# Working the lysine-rich helix of a bacterial XRE-family regulator with a nanobody

An aspartate stands out at this site: an acidic side chain on a helix whose next turns carry two lysines. A binder here has to meet a negative charge and positive ones almost side by side, with small alanines between them and a threonine-bearing loop at the edge. The target is an XRE family transcriptional regulator from Bacteria, and the binder is a nanobody.

No binding has been measured for anything below; structures and outcomes alike come from computation.

Target sequence: MNMKVFFRNLIQRCTMTVNDAVAKRIAKLLAEKNMTQYRLEQLSGIQHGHMQWIMSGKSKTVTLSTVMMIAHGFGMTVLEFLNDDSFLYENLDVE

Starting nanobody: EVQLVESGGGVVQPGGSLRLSCVASRIDISDNLMAWYRQTPGNQRDWLATITSEGNTGYADSVKGRFTVSRDNAKNTVYLQMNSLRPEDTALYYCRDMDLGYWGQGTLVTVSS

Folding the sequences together gives this model.
Amino acid sequence: MNMKVFFRNLIQRCTMTVNDAVAKRIAKLLAEKNMTQYRLEQLSGIQHGHMQWIMSGKSKTVTLSTVMMIAHGFGMTVLEFLNDDSFLYENLDVE
Amino acid sequence: EVQLVESGGGVVQPGGSLRLSCVASRIDISDNLMAWYRQTPGNQRDWLATITSEGNTGYADSVKGRFTVSRDNAKNTVYLQMNSLRPEDTALYYCRDMDLGYWGQGTLVTVSS
Repeated sequence: MNMKVFFRNLIQRCTMTVNDAVAKRIAKLLAEKNMTQYRLEQLSGIQHGHMQWIMSGKSKTVTLSTVMMIAHGFGMTVLEFLNDDSFLYENLDVE
Repeated sequence: EVQLVESGGGVVQPGGSLRLSCVASRIDISDNLMAWYRQTPGNQRDWLATITSEGNTGYADSVKGRFTVSRDNAKNTVYLQMNSLRPEDTALYYCRDMDLGYWGQGTLVTVSS
């Protein structure tokens, strides 16, 4: 990612929620791993409706246990899943 | 004002094809994760497809093999090629910038005989 473009976009649009960061991370990993949402649901044990809620961005937050299940579905530790700039405090509206 | 504007929706028969476009203004989407969603009345927006800045793509099972997401960064545009359309594909289709959180206004696709 171009750091100048990233910072400019962040300044204009510091409105990303924690849920949005999780949804973004999921979408990115599905693309990189050539994996469908349904397959992730099977591997994580997350019900389809709950995954749809997360991906839609309707909620502002996601529980840590849900994030752990998602990471496990990708074959990752939660630390590996969260190791992304989307989760930096300055990139999120956590209130 | 930042805008994502979808177009290319319309009425098509089952088995037909449509190509949706999403043009961004006042932001450069070249480095951004872009996605397509769709929504039917009374339901959440369903994630359909994602394309990374590097061109990696991911799809929901319901559309894999029928829909193709692509981008043209010179035109600041993302596309959704929809083939083998079915009545259940009838929905309002949205483009999203997943980095910045913006949504487009949506373009309606109706698949009916």

Numbering simply runs along each chain, so it is not a standard antibody scheme. The aspartate is the target's Asp20, and the lysines are Lys24 and Lys28. In the starting model, the binder's third loop (CDR3) pairs Arg96 with Asp20 and Asp99 with Lys24. Leu33 in CDR1 lies against both lysines, Thr50 in CDR2 rests on Ala27, and framework Trp47 covers Leu30, Gln37 and Met55. Each design below changes two binder residues at once and is compared with the baseline, the best design so far.

## Serine in place of Thr50 and Arg96

This design puts serine in place of Thr50 in CDR2 and serine in place of Arg96 in CDR3. Computed binding goes down sharply, so the baseline stays. Ser50 still rests on the target's Ala27, as Thr50 does. Ser96 has no steady contact, whereas Arg96 forms a salt bridge with Asp20. The likely reason is that lost charge pair, since serine is neutral.

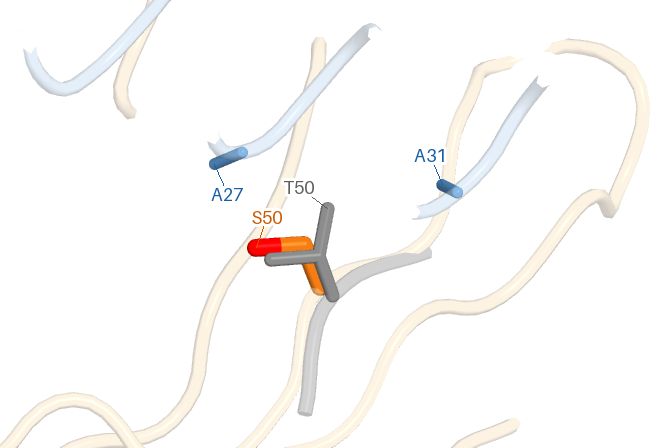
Serine in place of Thr50, near the target's Ala27 and Ala31; old side chain gray, new one orange, target residues blue. Dashes in these pictures mark polar contacts in a single prediction; the discussion ignores those that don't recur across predictions.

## Valine in place of Asn32, isoleucine in place of Met98

Here valine replaces Asn32 in CDR1 and isoleucine replaces Met98 in CDR3. The pair is predicted to be very harmful and is dropped. In the baseline Asn32 has no steady contact, while Met98 lies against the target's Ala23 and Lys24. The model no longer settles on a reliable bound arrangement, so there are no new contacts to compare and the cause stays open.

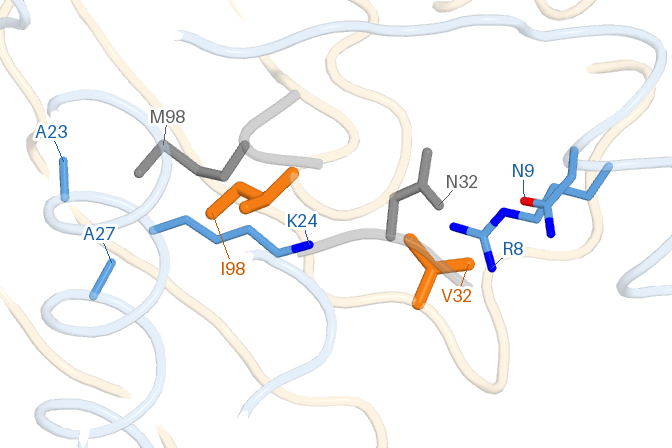
Valine in place of Asn32 and isoleucine in place of Met98, with target residues including Ala23, Lys24 and Ala27.

## Lysine in place of Asn56, alanine in place of Gly58

Both changes are in CDR2: lysine in place of Asn56 and alanine in place of Gly58. Computed binding goes up, and this design becomes the baseline. Lys56 keeps the contact with the target's Ala31 that Asn56 has. Ala58 now sits firmly against Leu30 and Ala31, which Gly58 only grazes. Elsewhere, Asp46 loses its hydrogen bond to Gln52. The added methyl group probably suits this nonpolar patch, though the two changes are not separated.

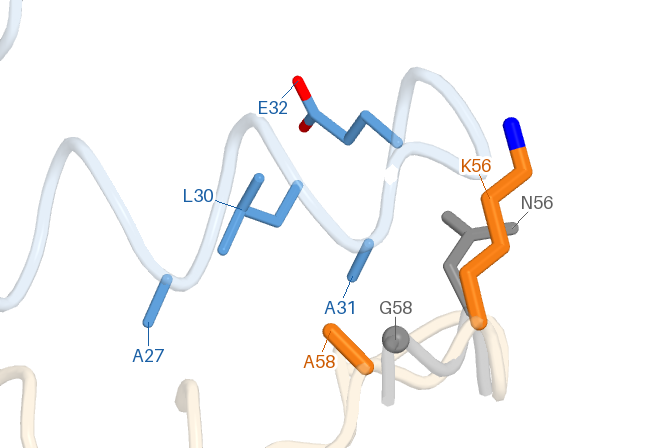
Lysine in place of Asn56 and alanine in place of Gly58, near the target's Ala27, Leu30, Ala31 and Glu32.

## Threonine in place of Ala58, valine in place of Gly101

This design places threonine at Ala58 in CDR2 and valine at Gly101 in CDR3. It is predicted to be strongly harmful, and the baseline is kept. On paper the contacts look richer: Thr58 still covers the target's Leu30 and Ala31 and adds a hydrogen bond to the backbone of Met35, while Val101 touches Met16 and Asp20. The one listed loss is Met98's contact with Ala27. These contacts don't account for so large a drop.

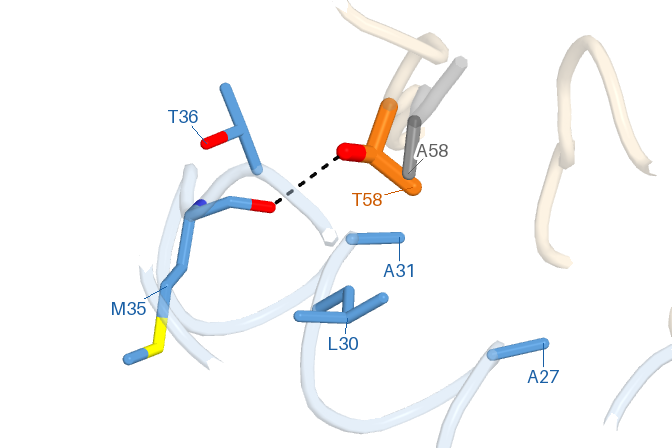
Threonine in place of Ala58, near target residues including Leu30, Ala31 and Met35.

## Alanine in place of Tyr59, glutamate in place of Asp97

Alanine replaces Tyr59 at the end of CDR2, and glutamate replaces Asp97 in CDR3. Computed binding goes up, and both changes are carried forward. Neither position has a steady target contact before or after. The differences are elsewhere: Trp47 reaches Ala27, Asp61 bonds to the backbone of Tyr38, and Lys64 touches Thr36, while Tyr37 loses its bond to the backbone of Met55 and Met98 loses Ala27. Any benefit seems indirect, and the contacts don't show how it arises.

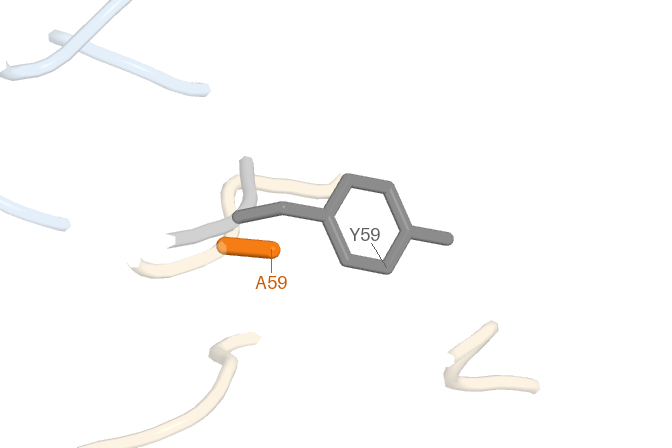
Alanine in place of Tyr59, with no target residue close enough to be drawn.

## Tyrosine in place of Asp99, histidine in place of Gly101

Two CDR3 changes come next: tyrosine in place of Asp99 and histidine in place of Gly101. Computed binding goes down steeply, and the baseline holds. There, Asp99 forms a salt bridge with the target's Lys24, and Gly101 bonds to Thr15 through its own backbone. The new design gives no dependable bound model. Tyrosine cannot replace the negative charge facing Lys24, which may be part of the problem.

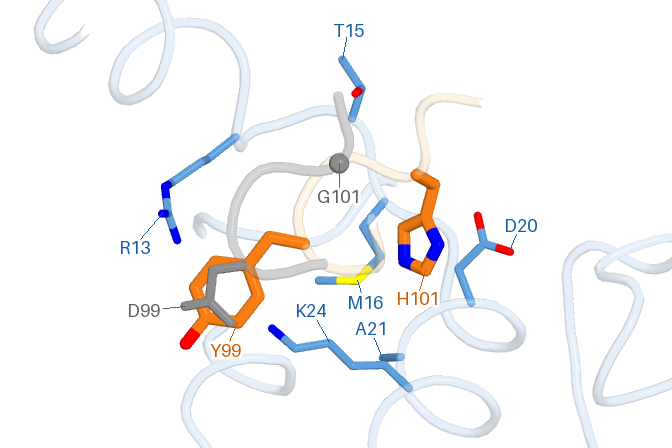
Tyrosine in place of Asp99 and histidine in place of Gly101, with target residues including Thr15, Asp20 and Lys24.

## Phenylalanine in place of Thr57, isoleucine in place of Leu100

Phenylalanine takes the place of Thr57 in CDR2, and isoleucine that of Leu100 in CDR3. The pair is predicted to be helpful and becomes the new baseline. Phe57 only grazes the target's Ala31, just as Thr57 does. Ile100 keeps the backbone hydrogen bond to Thr15 and adds one that runs backbone to backbone. Asp46 gains a salt bridge with Lys58, and Trp47 trades Ala27 for Ser56. Less favorably, Asp61 now lies close to Glu41, another acid. The firmer hold on Thr15 may help, but credit can't be assigned to either change.

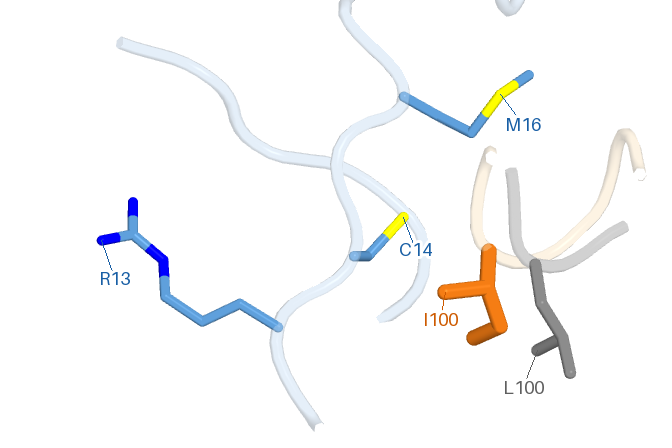
Isoleucine in place of Leu100, near the target's Arg13, Cys14 and Met16.

## Valine in place of Thr52, threonine in place of Ala59

In this CDR2 design, valine replaces Thr52 and threonine replaces Ala59. It is predicted to be very harmful and goes no further. The nanobody takes up a different position on the target. Val52 lands on Ala23, where Thr52 only skims Ala31, and Thr59 loses Ala59's slight touch on Gln37. With the whole arrangement changed, these local contacts say little about the cause.

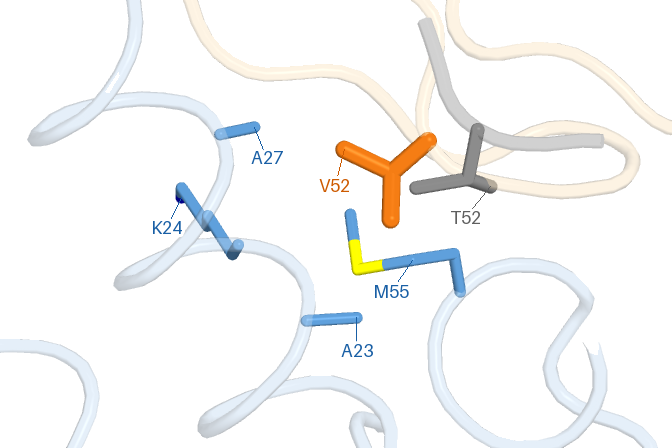
Valine in place of Thr52, with the old binder laid onto the new pose, near the target's Ala23, Lys24, Ala27 and Met55.

## Tyrosine in place of Leu33, phenylalanine in place of Gly101

Tyrosine stands in for Leu33 in CDR1 and phenylalanine for Gly101 in CDR3. Computed binding goes down by a wide margin, so the baseline remains. Tyr33 keeps the target's Lys28 but lets go of Lys24. Phe101 covers Met16 and Asp20, yet the backbone hydrogen bonds from positions 100 and 101 to Thr15 all vanish. A large ring where glycine had no side chain may push this stretch out of place.

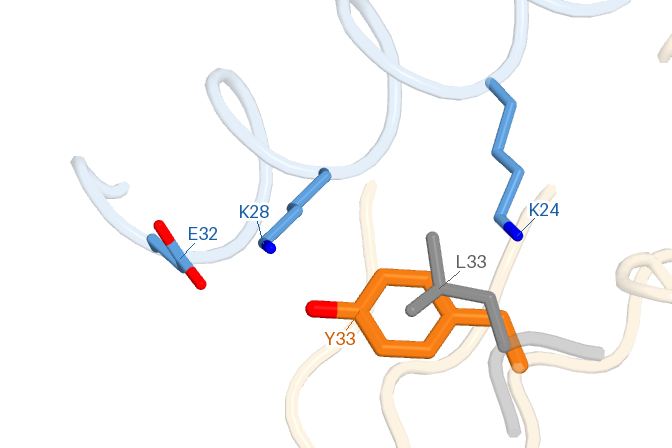
Tyrosine in place of Leu33, near the target's Lys24, Lys28 and Glu32.

## Lysine in place of Leu33 and Arg96

This design puts lysine at both Leu33 in CDR1 and Arg96 in CDR3. The result is predicted to be severely harmful, and the baseline is unchanged. Leu33 rests on the target's Lys24 and Lys28, and Arg96 pairs with Asp20; the altered design yields no trustworthy bound model. Lys96 keeps the positive charge, but Lys33 brings another one toward two lysines, so repulsion there is a plausible contributor.

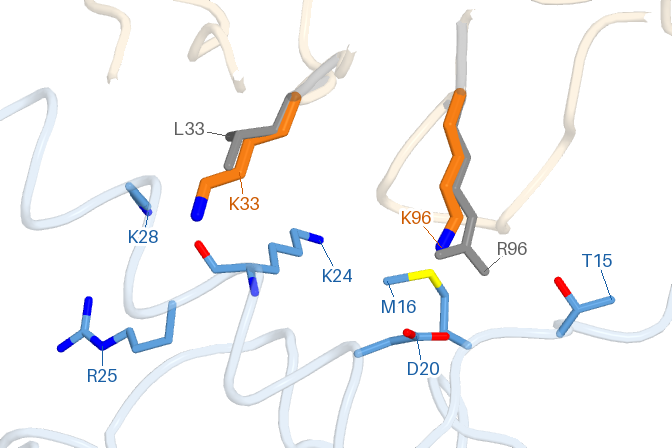
Lysine in place of Leu33 and Arg96, laid onto the earlier design's pose, with target residues including Asp20, Lys24 and Lys28.

## Valine in place of Asp99, glutamine in place of Gly101

Valine replaces Asp99 and glutamine replaces Gly101, both in CDR3. Computed binding goes down heavily, and neither change is kept. The baseline's Asp99 salt bridge to Lys24 and Gly101 backbone bond to Thr15 have no reliable counterpart, because the model finds no settled way to bind. Valine has no charge to offer Lys24, which probably matters, though glutamine could be equally to blame.

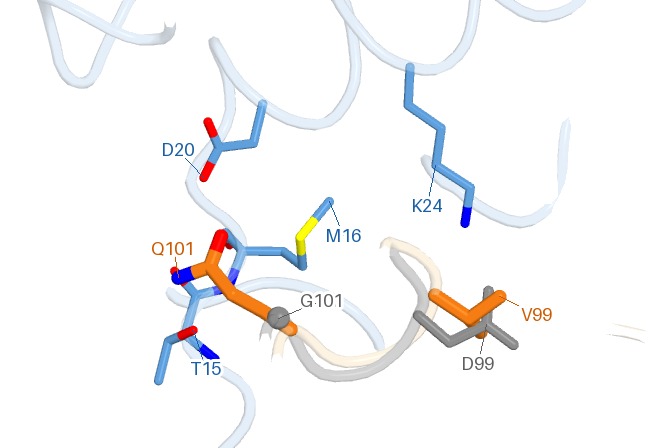
Valine in place of Asp99 and glutamine in place of Gly101, laid onto the earlier design's pose, near the target's Thr15, Met16, Asp20 and Lys24.

## Phenylalanine in place of Met98 and Ile100

Phenylalanine goes into CDR3 twice, replacing Met98 and Ile100. The design is predicted to be harmful, plainly though not drastically, and the baseline stands. Phe98 spreads over the target's Met16, Ala23 and Lys24 but gives up the backbone bond to Lys24. Phe100 keeps one backbone bond to Thr15 and loses the other. Farther off, Asp46 loses its salt bridge with Lys58, while Trp47 regains Ala27 but drops its backbone bond to Ser56. The extra aromatic surface apparently doesn't repay the lost polar contacts.

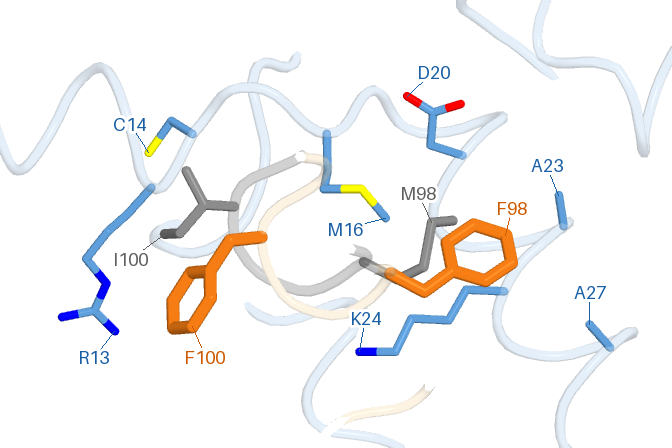
Phenylalanine in place of Met98 and Ile100, with target residues including Met16, Ala23 and Lys24.

## Glutamine in place of Leu33 and Met98

Glutamine replaces Leu33 in CDR1 and Met98 in CDR3. The pair is predicted to be harmless, with computed binding about level, and the baseline is retained. Gln33 gives up the target's Lys28 but stays on Lys24 and bonds to its backbone. Gln98 keeps both the packing and the backbone bond that Met98 makes with Lys24. Thr52 also picks up Lys28. Glutamine is polar yet uncharged, so it can plausibly sit beside lysines without repelling them.

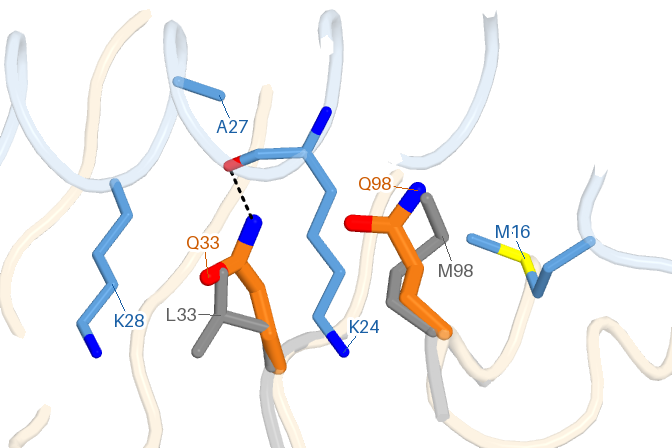
Glutamine in place of Leu33 and Met98, near the target's Met16, Lys24, Ala27 and Lys28.

## Tyrosine in place of Thr52, threonine in place of Met98

Tyrosine replaces Thr52 in CDR2, and threonine replaces Met98 in CDR3. Computed binding goes down drastically, leaving the baseline as it was. The nanobody again sits differently. Tyr52 spreads across the target's Ala23, Lys24, Ala27 and Met55, and position 98 leaves Lys24 for a backbone-to-backbone bond with Gln37. A bulky ring in place of a small side chain may force the move, but the paired change leaves that unsettled.

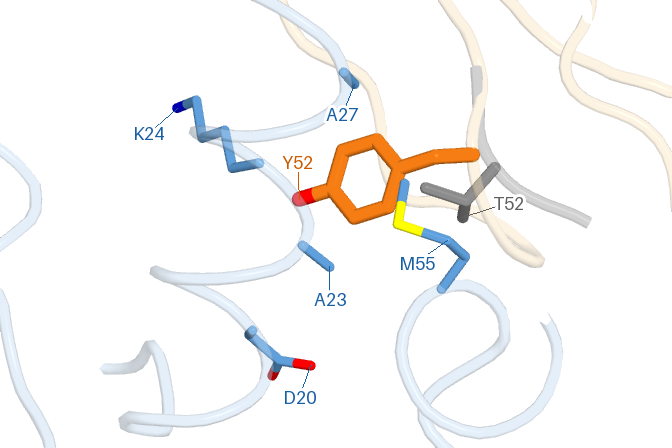
Tyrosine in place of Thr52, with the old binder laid onto the new pose, near target residues including Ala23, Lys24 and Met55.

## Serine in place of Ala58, proline in place of Gly101

Serine replaces Ala58 in CDR2, and proline replaces Gly101 in CDR3. This is predicted to be very harmful, and the baseline is kept. Ser58 holds the target's Leu30 and Ala31 and adds a bond to the backbone of Ala27. Pro101 touches Ile11 and Thr15, but the backbone bonds from positions 100 and 101 to Thr15 disappear, as does Met98's to Lys24. Glu97 gains a salt bridge with Arg8. Losing that backbone network is the likeliest reason for the fall.

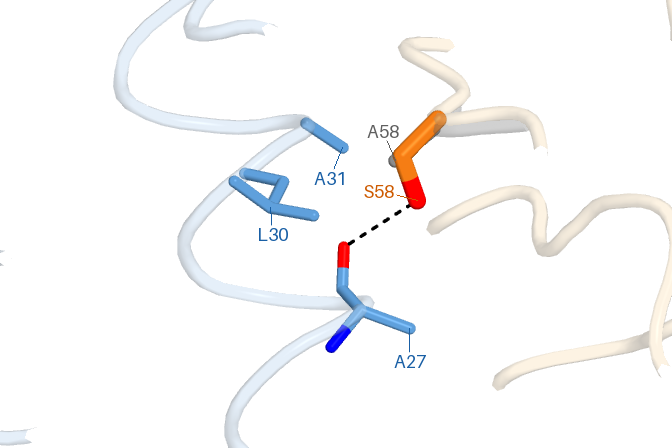
Serine in place of Ala58, near the target's Ala27, Leu30 and Ala31.

## Threonine in place of Lys56, tyrosine in place of Arg96

Threonine replaces Lys56 in CDR2, and tyrosine replaces Arg96 in CDR3. Computed binding goes down very far, and the baseline is not displaced. Before the changes, Lys56 rests on the target's Ala31 and Arg96 pairs with Asp20; afterward, no bound arrangement can be relied on. Tyrosine lacks the positive charge that Asp20 meets in the baseline, a probable factor.

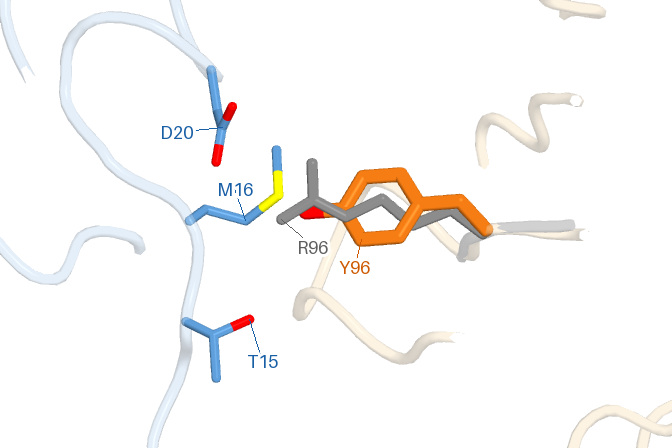
Tyrosine in place of Arg96, laid onto the earlier design's pose, near the target's Thr15, Met16 and Asp20.

## Threonine in place of Phe57, aspartate in place of Ile100

Threonine returns at Phe57 in CDR2, and aspartate replaces Ile100 in CDR3. The combination is predicted to be harmful, to a moderate degree, and is set aside. Thr57 skims the target's Ala31 exactly as Phe57 does. Asp100 merely grazes Thr15 and Met16, without the two backbone bonds to Thr15. Asp46 loses Lys58 and Trp47 loses Ser56, while Gln44 and Tyr102 gain minor contacts. The weaker hold on Thr15 is a reasonable explanation.

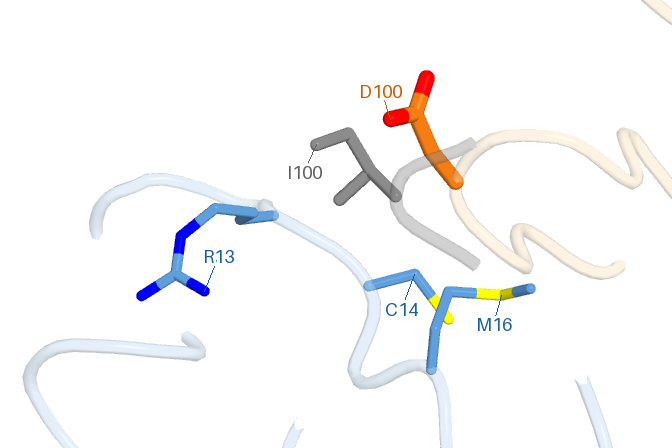
Aspartate in place of Ile100, near the target's Arg13, Cys14 and Met16.

## Isoleucine in place of Arg96, tyrosine in place of Ile100

Isoleucine replaces Arg96 and tyrosine replaces Ile100, both in CDR3. Computed binding goes down greatly, and the baseline survives. Ile96 finds no steady partner, so the salt bridge with Asp20 is gone. Tyr100 turns to the target's Lys4 and Arg8, the backbone bonds to Thr15 are lost, and the nanobody shifts. An uncharged side chain facing Asp20 probably contributes.

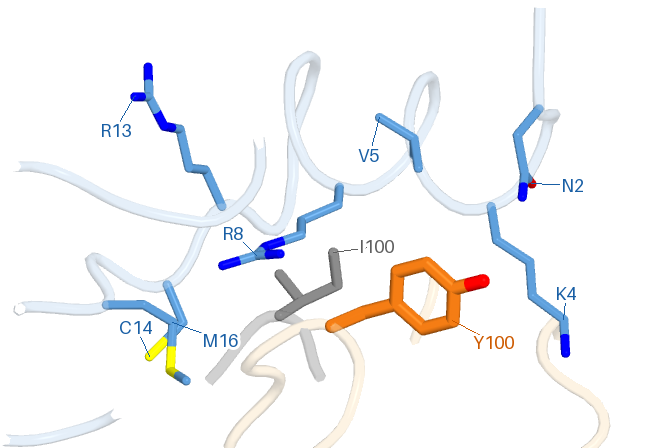
Tyrosine in place of Ile100, with target residues including Lys4, Arg8 and Met16.

## The design that comes out ahead

The best design overall is the one that gained phenylalanine at 57 and isoleucine at 100, on top of Lys56, Ala58, Ala59 and Glu97. Its computed binding is far above that of the starting nanobody.

Final nanobody: EVQLVESGGGVVQPGGSLRLSCVASRIDISDNLMAWYRQTPGNQRDWLATITSEGKFAAADSVKGRFTVSRDNAKNTVYLQMNSLRPEDTALYYCREMDIGYWGQGTLVTVSS

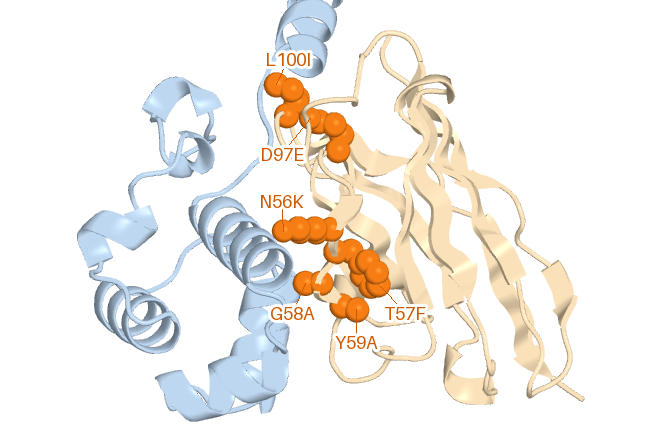
The whole final complex, target pale blue and binder pale orange, with side chains that differ from the start as orange spheres.

## What this target wants from a binder

The predictions favor matching charges first. Position 96 faces Asp20 and is best left as arginine: serine, lysine, tyrosine and isoleucine all come out far worse, though always beside a second change. That lysine is among them suggests positive charge alone may not be enough. Position 99 faces Lys24 and appears to want an acid, but both replacements were tried alongside changes at Gly101, so this is less certain.

Gly101 is best kept. Valine, histidine, phenylalanine, glutamine and proline all accompany large drops, again always in pairs. Next to it, isoleucine at 100 goes with two backbone bonds to Thr15, and phenylalanine, aspartate and tyrosine there all fare worse.

Against Lys24 and Lys28, position 33 accepts leucine or glutamine, while designs with tyrosine or lysine there fall far. Position 98 accepts methionine or glutamine; isoleucine, threonine and phenylalanine each appear in weaker designs.

In CDR2, small alanine at 58 fits against Leu30 and Ala31, and lysine at 56 rests on Ala31. Those two rise together, so their shares are unknown, and the serine and threonine tried at 58 can't be judged apart from the changes at Gly101. Threonine at 52 is safest, since valine and tyrosine both coincide with a changed pose. The gains that came with Ala59, Glu97 and Phe57 have no clear basis in direct contacts.

What to avoid, then, is removing the charge partners of Asp20 and Lys24, adding positive charge beside the lysines, or putting a side chain on Gly101. More contacts do not by themselves mean stronger predicted binding here.